Scientist: The starting design is a 90-residue minibinder against EthD, a bacterial protein involved in ethyl tert-butyl ether degradation.

Target: MPMTLQVLYPTEGGTSFDYAYYTGKHMEIVTEHMSAHFDSVLVTRGLAGGPDTPPGFHAVATFTFADQAALDACLAAAGPAVGDIPNFYSGQPQMLIGEQIG

Starting binder: SLSEAEKKALLAEFRETSYRRLSEGFYARFREAGGDVDDPEQVAALEKSIQAIADNIMFFMTFYVQYAGDKLTADQIRKAHLAMVDGLFN

Predicted complex (target, then binder):
Amino acid sequence: MPMTLQVLYPTEGGTSFDYAYYTGKHMEIVTEHMSAHFDSVLVTRGLAGGPDTPPGFHAVATFTFADQAALDACLAAAGPAVGDIPNFYSGQPQMLIGEQIG
Amino acid sequence: SLSEAEKKALLAEFRETSYRRLSEGFYARFREAGGDVDDPEQVAALEKSIQAIADNIMFFMTFYVQYAGDKLTADQIRKAHLAMVDGLFN
């Protein structure tokens, strides 16, 4: 059963986000340690949160996995990526684990 | 499946272990790079970095214990925690 992990970086609290570091060095770390376990990753920049509303998130990463075992292995390998977060984001990320329903 | 009390106990264990192992590793790197453990400004900056990384690890481990506590044993979750912390120094 296909699974997902989404990592969301809220703007709440006036947090900062370094997009160049994120798409460069951080993604290199993600690829090195985690890419054996996920099928794909899509990272998107927040552009809007509604009418006349700035985005609620600087960025969202969506990882896909073939099954539960791949997701679990990826989470166990995520340490270097988690430890790197303070180098590009000043807040606490949010996470959502999902399963494919469509 | 872990009880709420068991989850709380694991997270307390992980908070202590994360800080201790991170401190050991980052102080070793600090000394190797010529850092001065008697300079309070250098030490304060180092401790701020250690705390920021520890906080992110503990945020993730809180999420992971909630997710995995119904699926894995405490020892399997401990292994994942140690691999994460030690992976920062590989």

How does it sit?

Colleague: The structures and binding effects here are all computed predictions, with nothing measured. The binder's second helix supplies most of the interface. Its Ala52 and Ile53 rest on target Pro86, Phe59 on target Gln92 and Pro93, and Phe60, Phe63 and Tyr64 cover a hydrophobic patch of target Leu75, Val82, Met95 and Ile97. Binder Tyr67 and Lys71 add hydrogen bonds at one end. From the third helix, Met84 and Leu88 lie against target Gly79, Pro80 and Gly83.

Scientist: Each round is compared with the baseline, the leading design at that point. Explain briefly how N56Y changes predicted binding.

Colleague: It erodes predicted binding. Binder Asn56 only grazes target Val82, Ile85, Pro86 and the loop from Gly91 to Pro93. With tyrosine, the binder cannot be placed reliably, so crowding by the ring is only a guess. The starting design stays the baseline.

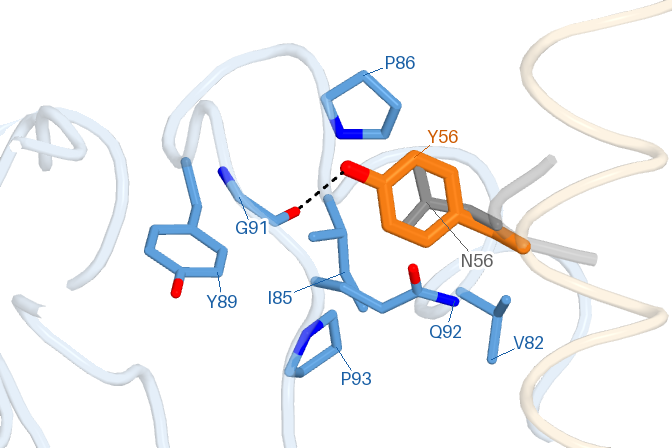
N56Y beside target Ile85, Pro86, Tyr89 and Pro93, with the old side chain gray, the new one orange and target residues blue. Only one of the repeated predictions is pictured each time, with dashes for its possible hydrogen bonds; the text goes by what most predictions agree on, which may be fewer bonds.

Scientist: Weaker or stronger: the binder with I53T?

Colleague: Neither, in the predictions. Binder Ile53 leans on target Pro86, while the smaller threonine just brushes it and target Gly83. That packing seems dispensable here. The baseline keeps isoleucine.

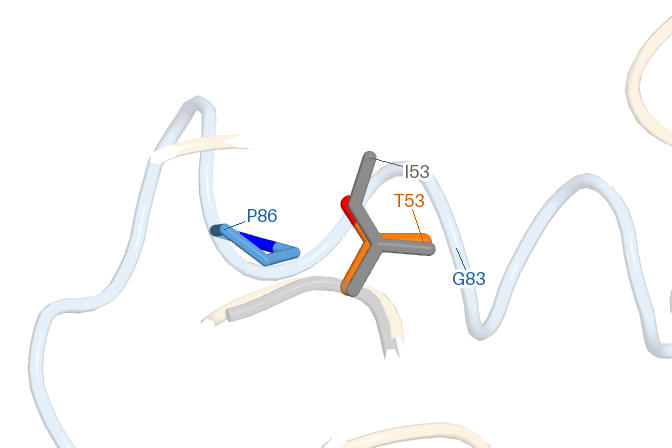
I53T beside target Gly83 and Pro86.

Scientist: Should I expect Y67V/K71E to boost binding?

Colleague: No, expect a decline. Binder Tyr67 hydrogen-bonds to target Gln68 and Asp72 and lies against target Leu71, Leu75 and Ile97. Binder Lys71, in a loop, also bonds to target Gln68. The variant has no trustworthy bound structure. Valine lacks tyrosine's reach and hydroxyl, and glutamate could repel target Asp72, but neither edit can be blamed separately. Both are dropped.

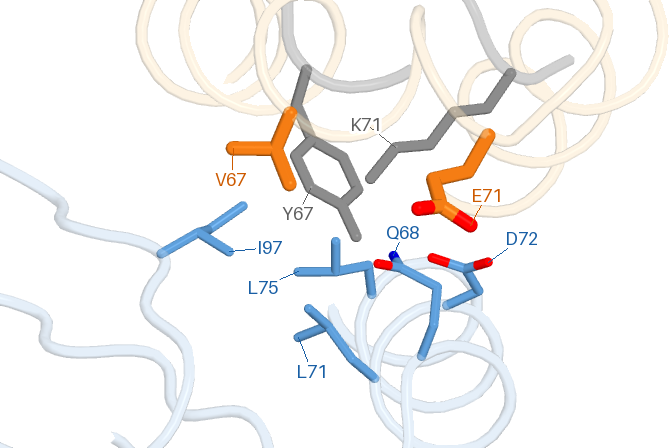
Y67V/K71E with target Gln68, Leu71, Asp72, Leu75 and Ile97.

Scientist: How would A5E change the interaction with the target?

Colleague: It isn't expected to change it. Binder position 5 is in the first helix, where neither alanine nor glutamate keeps in contact with the target. Alanine stays.

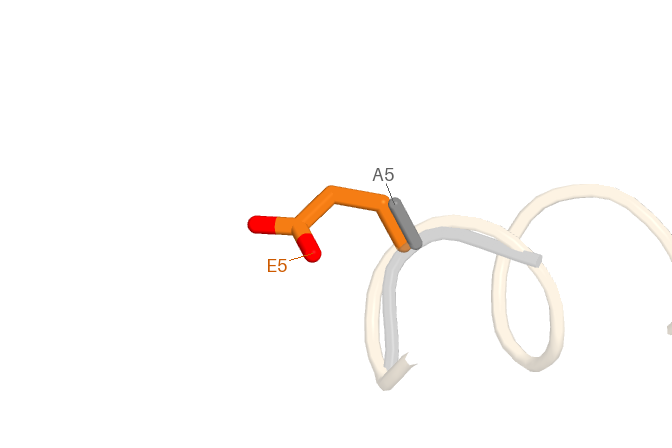
A5E, with no target residue near enough to draw.

Scientist: What does F59V do to binding?

Colleague: It greatly boosts predicted binding. Binder Phe59 touches target Gln92 and Pro93, and valine keeps only Gln92. Meanwhile binder Phe60 reaches target Pro93, binder Tyr64 hydrogen-bonds to target Asp72, and binder Ala83 meets target Ala76, though binder Ala52 leaves target Pro86. Removing the ring may let the rest of the interface settle more closely. This becomes the baseline.

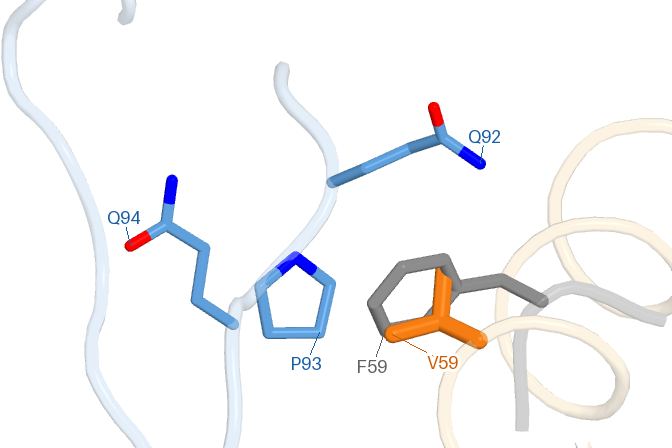
F59V beside target Gln92, Pro93 and Gln94.

Scientist: Is the binder weaker or stronger with F60W?

Colleague: Weaker, as modelled. In this baseline, binder Phe60 nestles among target Val7, Val82, Ile85, Pro93 and Met95. Tryptophan trades target Ile85 and Pro93 for Leu5 and Leu75, and binder Tyr64 loses its hydrogen bond to target Asp72. The larger ring apparently fits only at a cost to its neighbours, so phenylalanine stays.

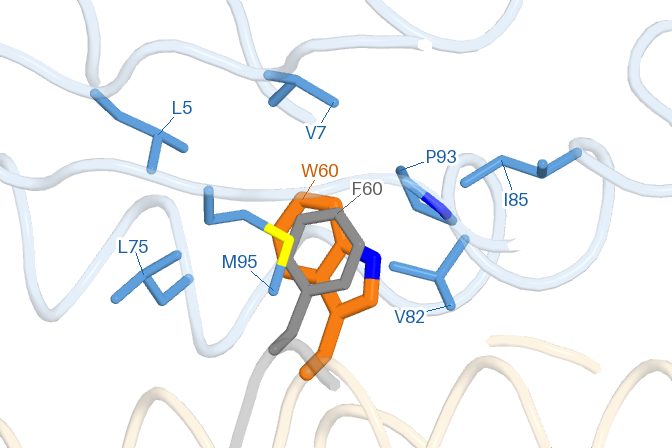
F60W among target Leu5, Val7, Leu75, Val82, Ile85, Pro93 and Met95.

Scientist: Should I expect a boost from G87Y?

Colleague: No, expect a steep decline. Binder Gly87, in the third helix, skims target Pro80. Tyrosine presses against target Pro80 and His33 and hydrogen-bonds to the histidine, but binder Phe60 loses target Pro93. Bulk here may disturb the central packing, outweighing the added contacts. Glycine stays.

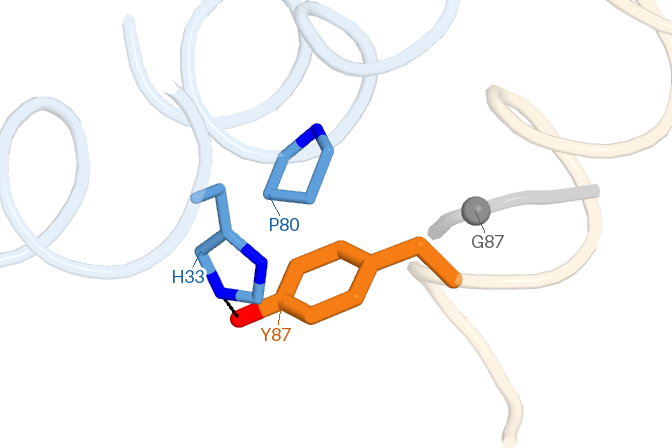
G87Y beside target His33 and Pro80.

Scientist: How would I53Q/F60Q affect the interaction?

Colleague: It would weaken it sharply, by prediction. Binder Ile53 sits against target Gly83 and Pro86, whereas glutamine hardly reaches the proline. At binder position 60, glutamine retains only target Val82 and Pro93. The binder shifts, and its Tyr64 loses target Asp72. A polar amide in a hydrophobic pocket is a plausible cost, but this pair cannot apportion the loss. Neither edit is kept.

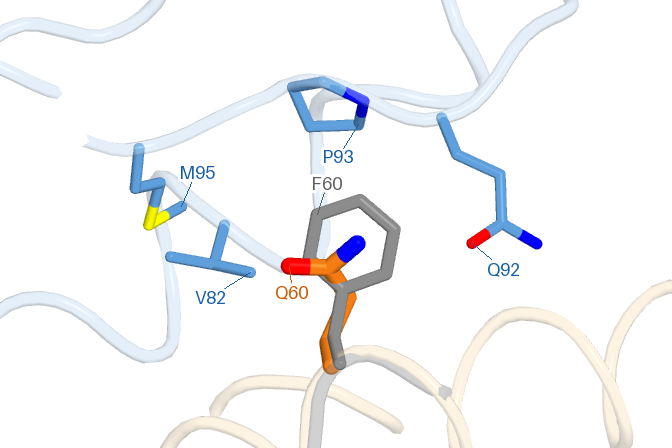
F60Q near target Val82, Gln92, Pro93 and Met95, with the old binder overlaid on the new pose.

Scientist: Explain briefly how F60I changes binding.

Colleague: It severely erodes predicted binding. No dependable placement emerges, so there are no new contacts to read. Isoleucine is hydrophobic too, but probably cannot fill the space that binder Phe60 occupies between target Val82 on a helix and Val7 and Met95 on the strands. The baseline holds.

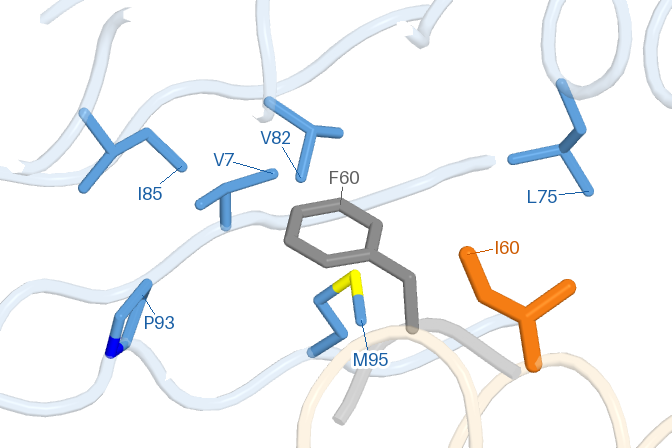
F60I with target Val7, Leu75, Val82, Ile85, Pro93 and Met95.

Scientist: Weaker or stronger with N56L?

Colleague: Stronger, the predictions say. Where binder Asn56 makes only glancing contacts, leucine settles against target Ile85, Pro86 and Pro93, although binder Ile53 loses target Pro86. A medium-sized nonpolar side chain plausibly suits those nonpolar surfaces. N56L joins F59V in the baseline.

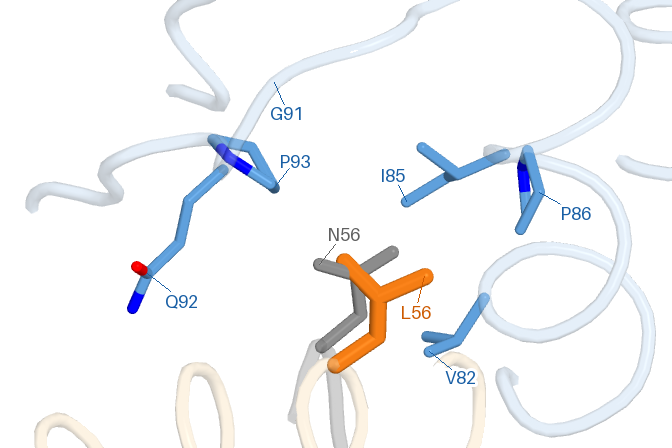
N56L beside target Val82, Ile85, Pro86 and Pro93.

Scientist: Is L56Y likely to boost binding?

Colleague: No, a large decline is predicted. Tyrosine keeps leucine's contacts with target Ile85, Pro86 and Pro93 and adds hydrogen bonds to the backbone of target Tyr89 and Gly91. Those contacts don't explain the loss, but tyrosine now fares poorly here against both asparagine and leucine. Binder Leu56 stays.

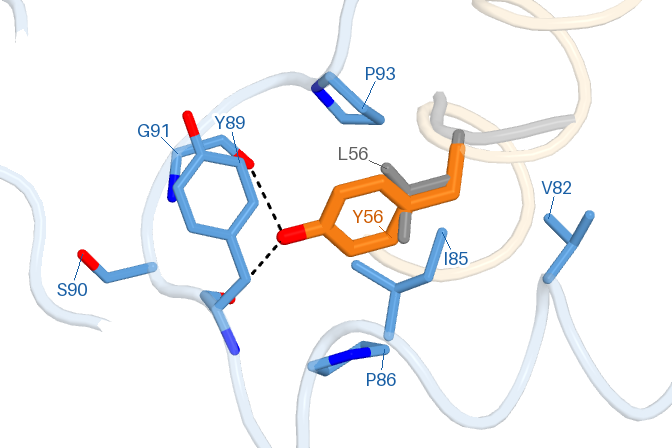
L56Y with target Ile85, Pro86, Tyr89, Gly91 and Pro93.

Scientist: How would I53Q alone change the interaction?

Colleague: It would greatly weaken the modelled interaction. Glutamine touches target Gly83, as isoleucine does, and adds a hydrogen bond to its backbone. Binder Leu88 also gains that glycine, while a backbone hydrogen bond between binder Met84 and target Ala76 disappears. This hardly accounts for so large a drop, but it cautions against blaming the I53Q/F60Q result entirely on F60Q. Isoleucine stays.

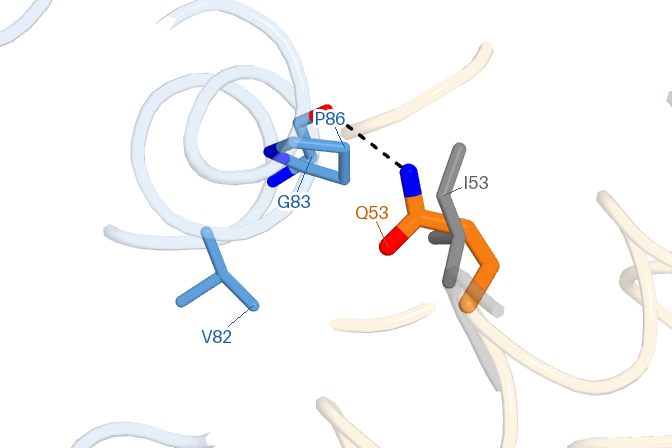
I53Q beside target Val82, Gly83 and Pro86.

Scientist: Tell me briefly how L88V changes binding.

Colleague: It boosts computed binding. Both leucine and valine at this third-helix position rest on target Gly79, so the contacts give no clear reason. Perhaps a shorter side chain sits more easily against the flat surface that glycine leaves on the target helix. L88V enters the baseline.

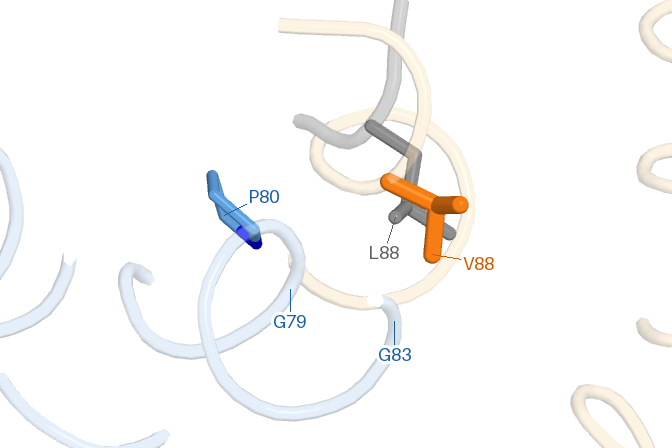
L88V beside target Gly79, Pro80 and Gly83.

Scientist: Weaker or stronger: this baseline with F60I?

Colleague: Weaker, as predicted for the earlier baseline, though the drop is smaller. Isoleucine touches target Leu75 and Met95, giving up target Val7, Val82, Ile85 and Pro93. The binder moves: its Lys48, Ser49 and Ala52 find new contacts, while its Leu56 leaves target Ile85 and Pro86 and its Val59 leaves target Gln92. This suggests that binder Phe60 anchors the helix, and it stays.

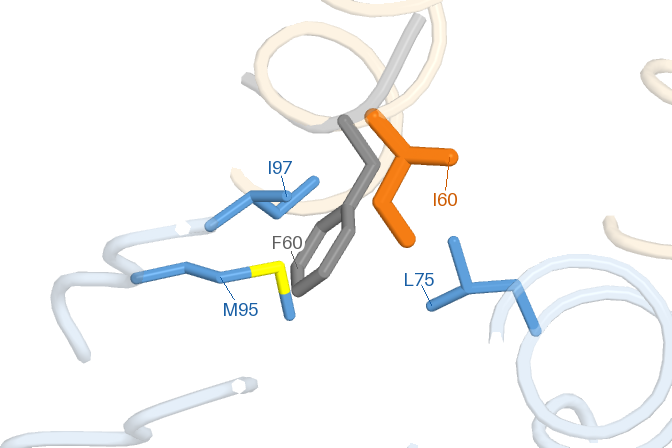
F60I near target Leu75, Met95 and Ile97, with the old binder overlaid on the new pose.

Scientist: Should I expect L56N/F63A to boost binding?

Colleague: Yes, a boost is predicted. Binder Asn56 keeps only target Pro93 of leucine's partners, and binder Ala63 touches target Met95 as phenylalanine does. Binder Ile53 regains target Pro86, binder Asp55 forms a backbone hydrogen bond with target Gln92, and binder Tyr67 meets target Leu71. In exchange, binder Phe60 loses target Ile85 and Pro93, and binder Met84 loses its bond to target Ala76. This round alone cannot divide the credit, and both edits go into the baseline.

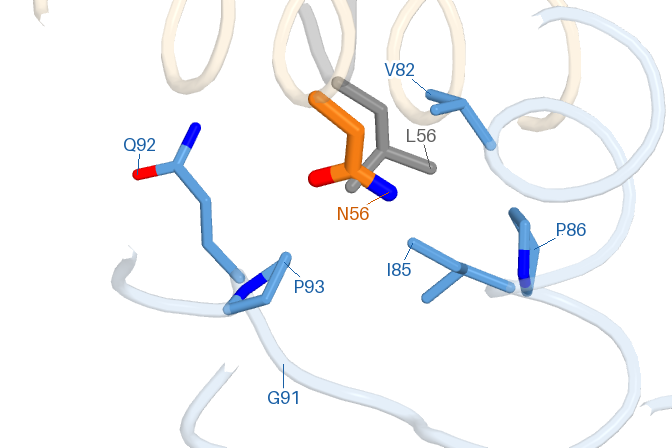
L56N beside target Ile85, Pro86, Gln92 and Pro93.

Scientist: How would A63F change the interaction?

Colleague: It would weaken it, according to the predictions. Either side chain touches target Met95, and binder Phe60 even regains target Ile85, so the contacts leave the cause open. But this isolates binder position 63: with Asn56 present, alanine is favored over phenylalanine, possibly because less bulk lets the helix lie comfortably against the target strand. Alanine stays.

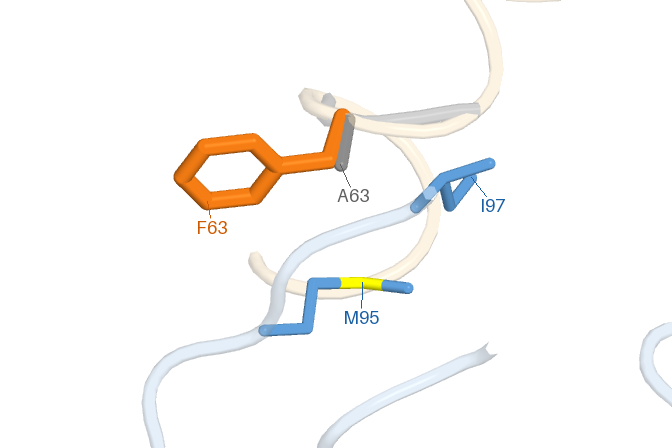
A63F beside target Met95 and Ile97.

Scientist: Explain how I53R changes binding.

Colleague: It leaves predicted binding about as is. Arginine preserves isoleucine's contacts with target Gly83 and Pro86 and hydrogen-bonds to target Asn87 and the Gly83 backbone. Binder Phe60 also picks up target Ile85. The new bonds may only repay the cost of shedding water and ordering a flexible side chain. The baseline is unchanged.

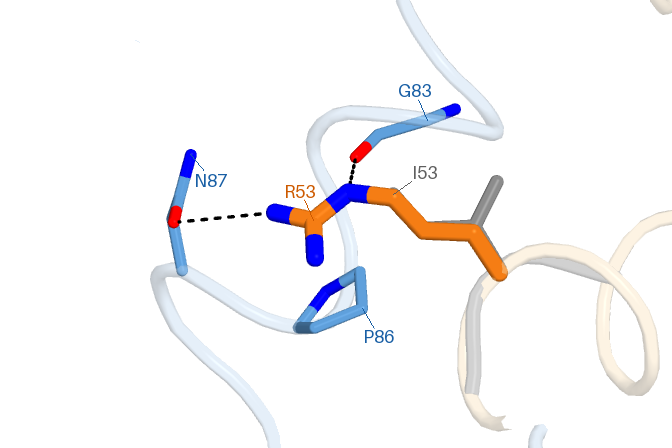
I53R with target Gly83, Pro86 and Asn87.

Scientist: Which design comes out best overall?

Colleague: The one carrying F59V/F63A/L88V, with binder position 56 back at asparagine. Its interface is confidently modelled, and its predicted binding is far better than the starting design's.

Final binder: SLSEAEKKALLAEFRETSYRRLSEGFYARFREAGGDVDDPEQVAALEKSIQAIADNIMVFMTAYVQYAGDKLTADQIRKAHLAMVDGVFN

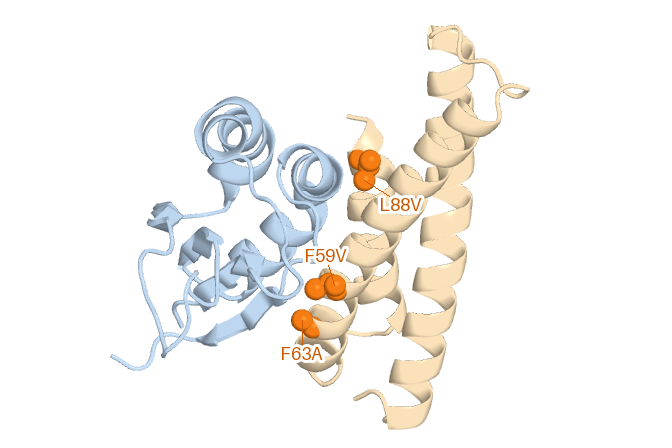
The whole final complex, with the target pale blue, the binder pale orange and side chains that differ from the start as orange spheres.

Scientist: So what does this target want from a binder?

Colleague: The predictions favor a helix with phenylalanine at binder position 60, set against target Val7, Val82 and Met95, and small neighbours: valine at 59 by target Gln92 and alanine at 63 by target Met95. Further along, binder Tyr64 hydrogen-bonds to target Asp72, and binder Tyr67 covers target Met3, Gln68, Leu71 and Ile97, though neither tyrosine is edited alone. On the third helix, binder Ala83 and Met84 meet target Ala76 and Leu75, and compact valine is favored at 88, over target Gly79 and Gly83.

Binder position 56 accepts asparagine or leucine. Leucine is preferred in the one direct comparison, but is untested alongside Ala63. Binder position 53 tolerates isoleucine, threonine or arginine, yet disfavors glutamine for no evident reason.

The predictions also argue against tyrosine at binder positions 56 and 87, tryptophan or isoleucine at 60, and the pairs Y67V/K71E and I53Q/F60Q. Extra hydrogen bonds are a poor guide here; what the predictions favor is a well-fitted aromatic anchor with less bulk around it.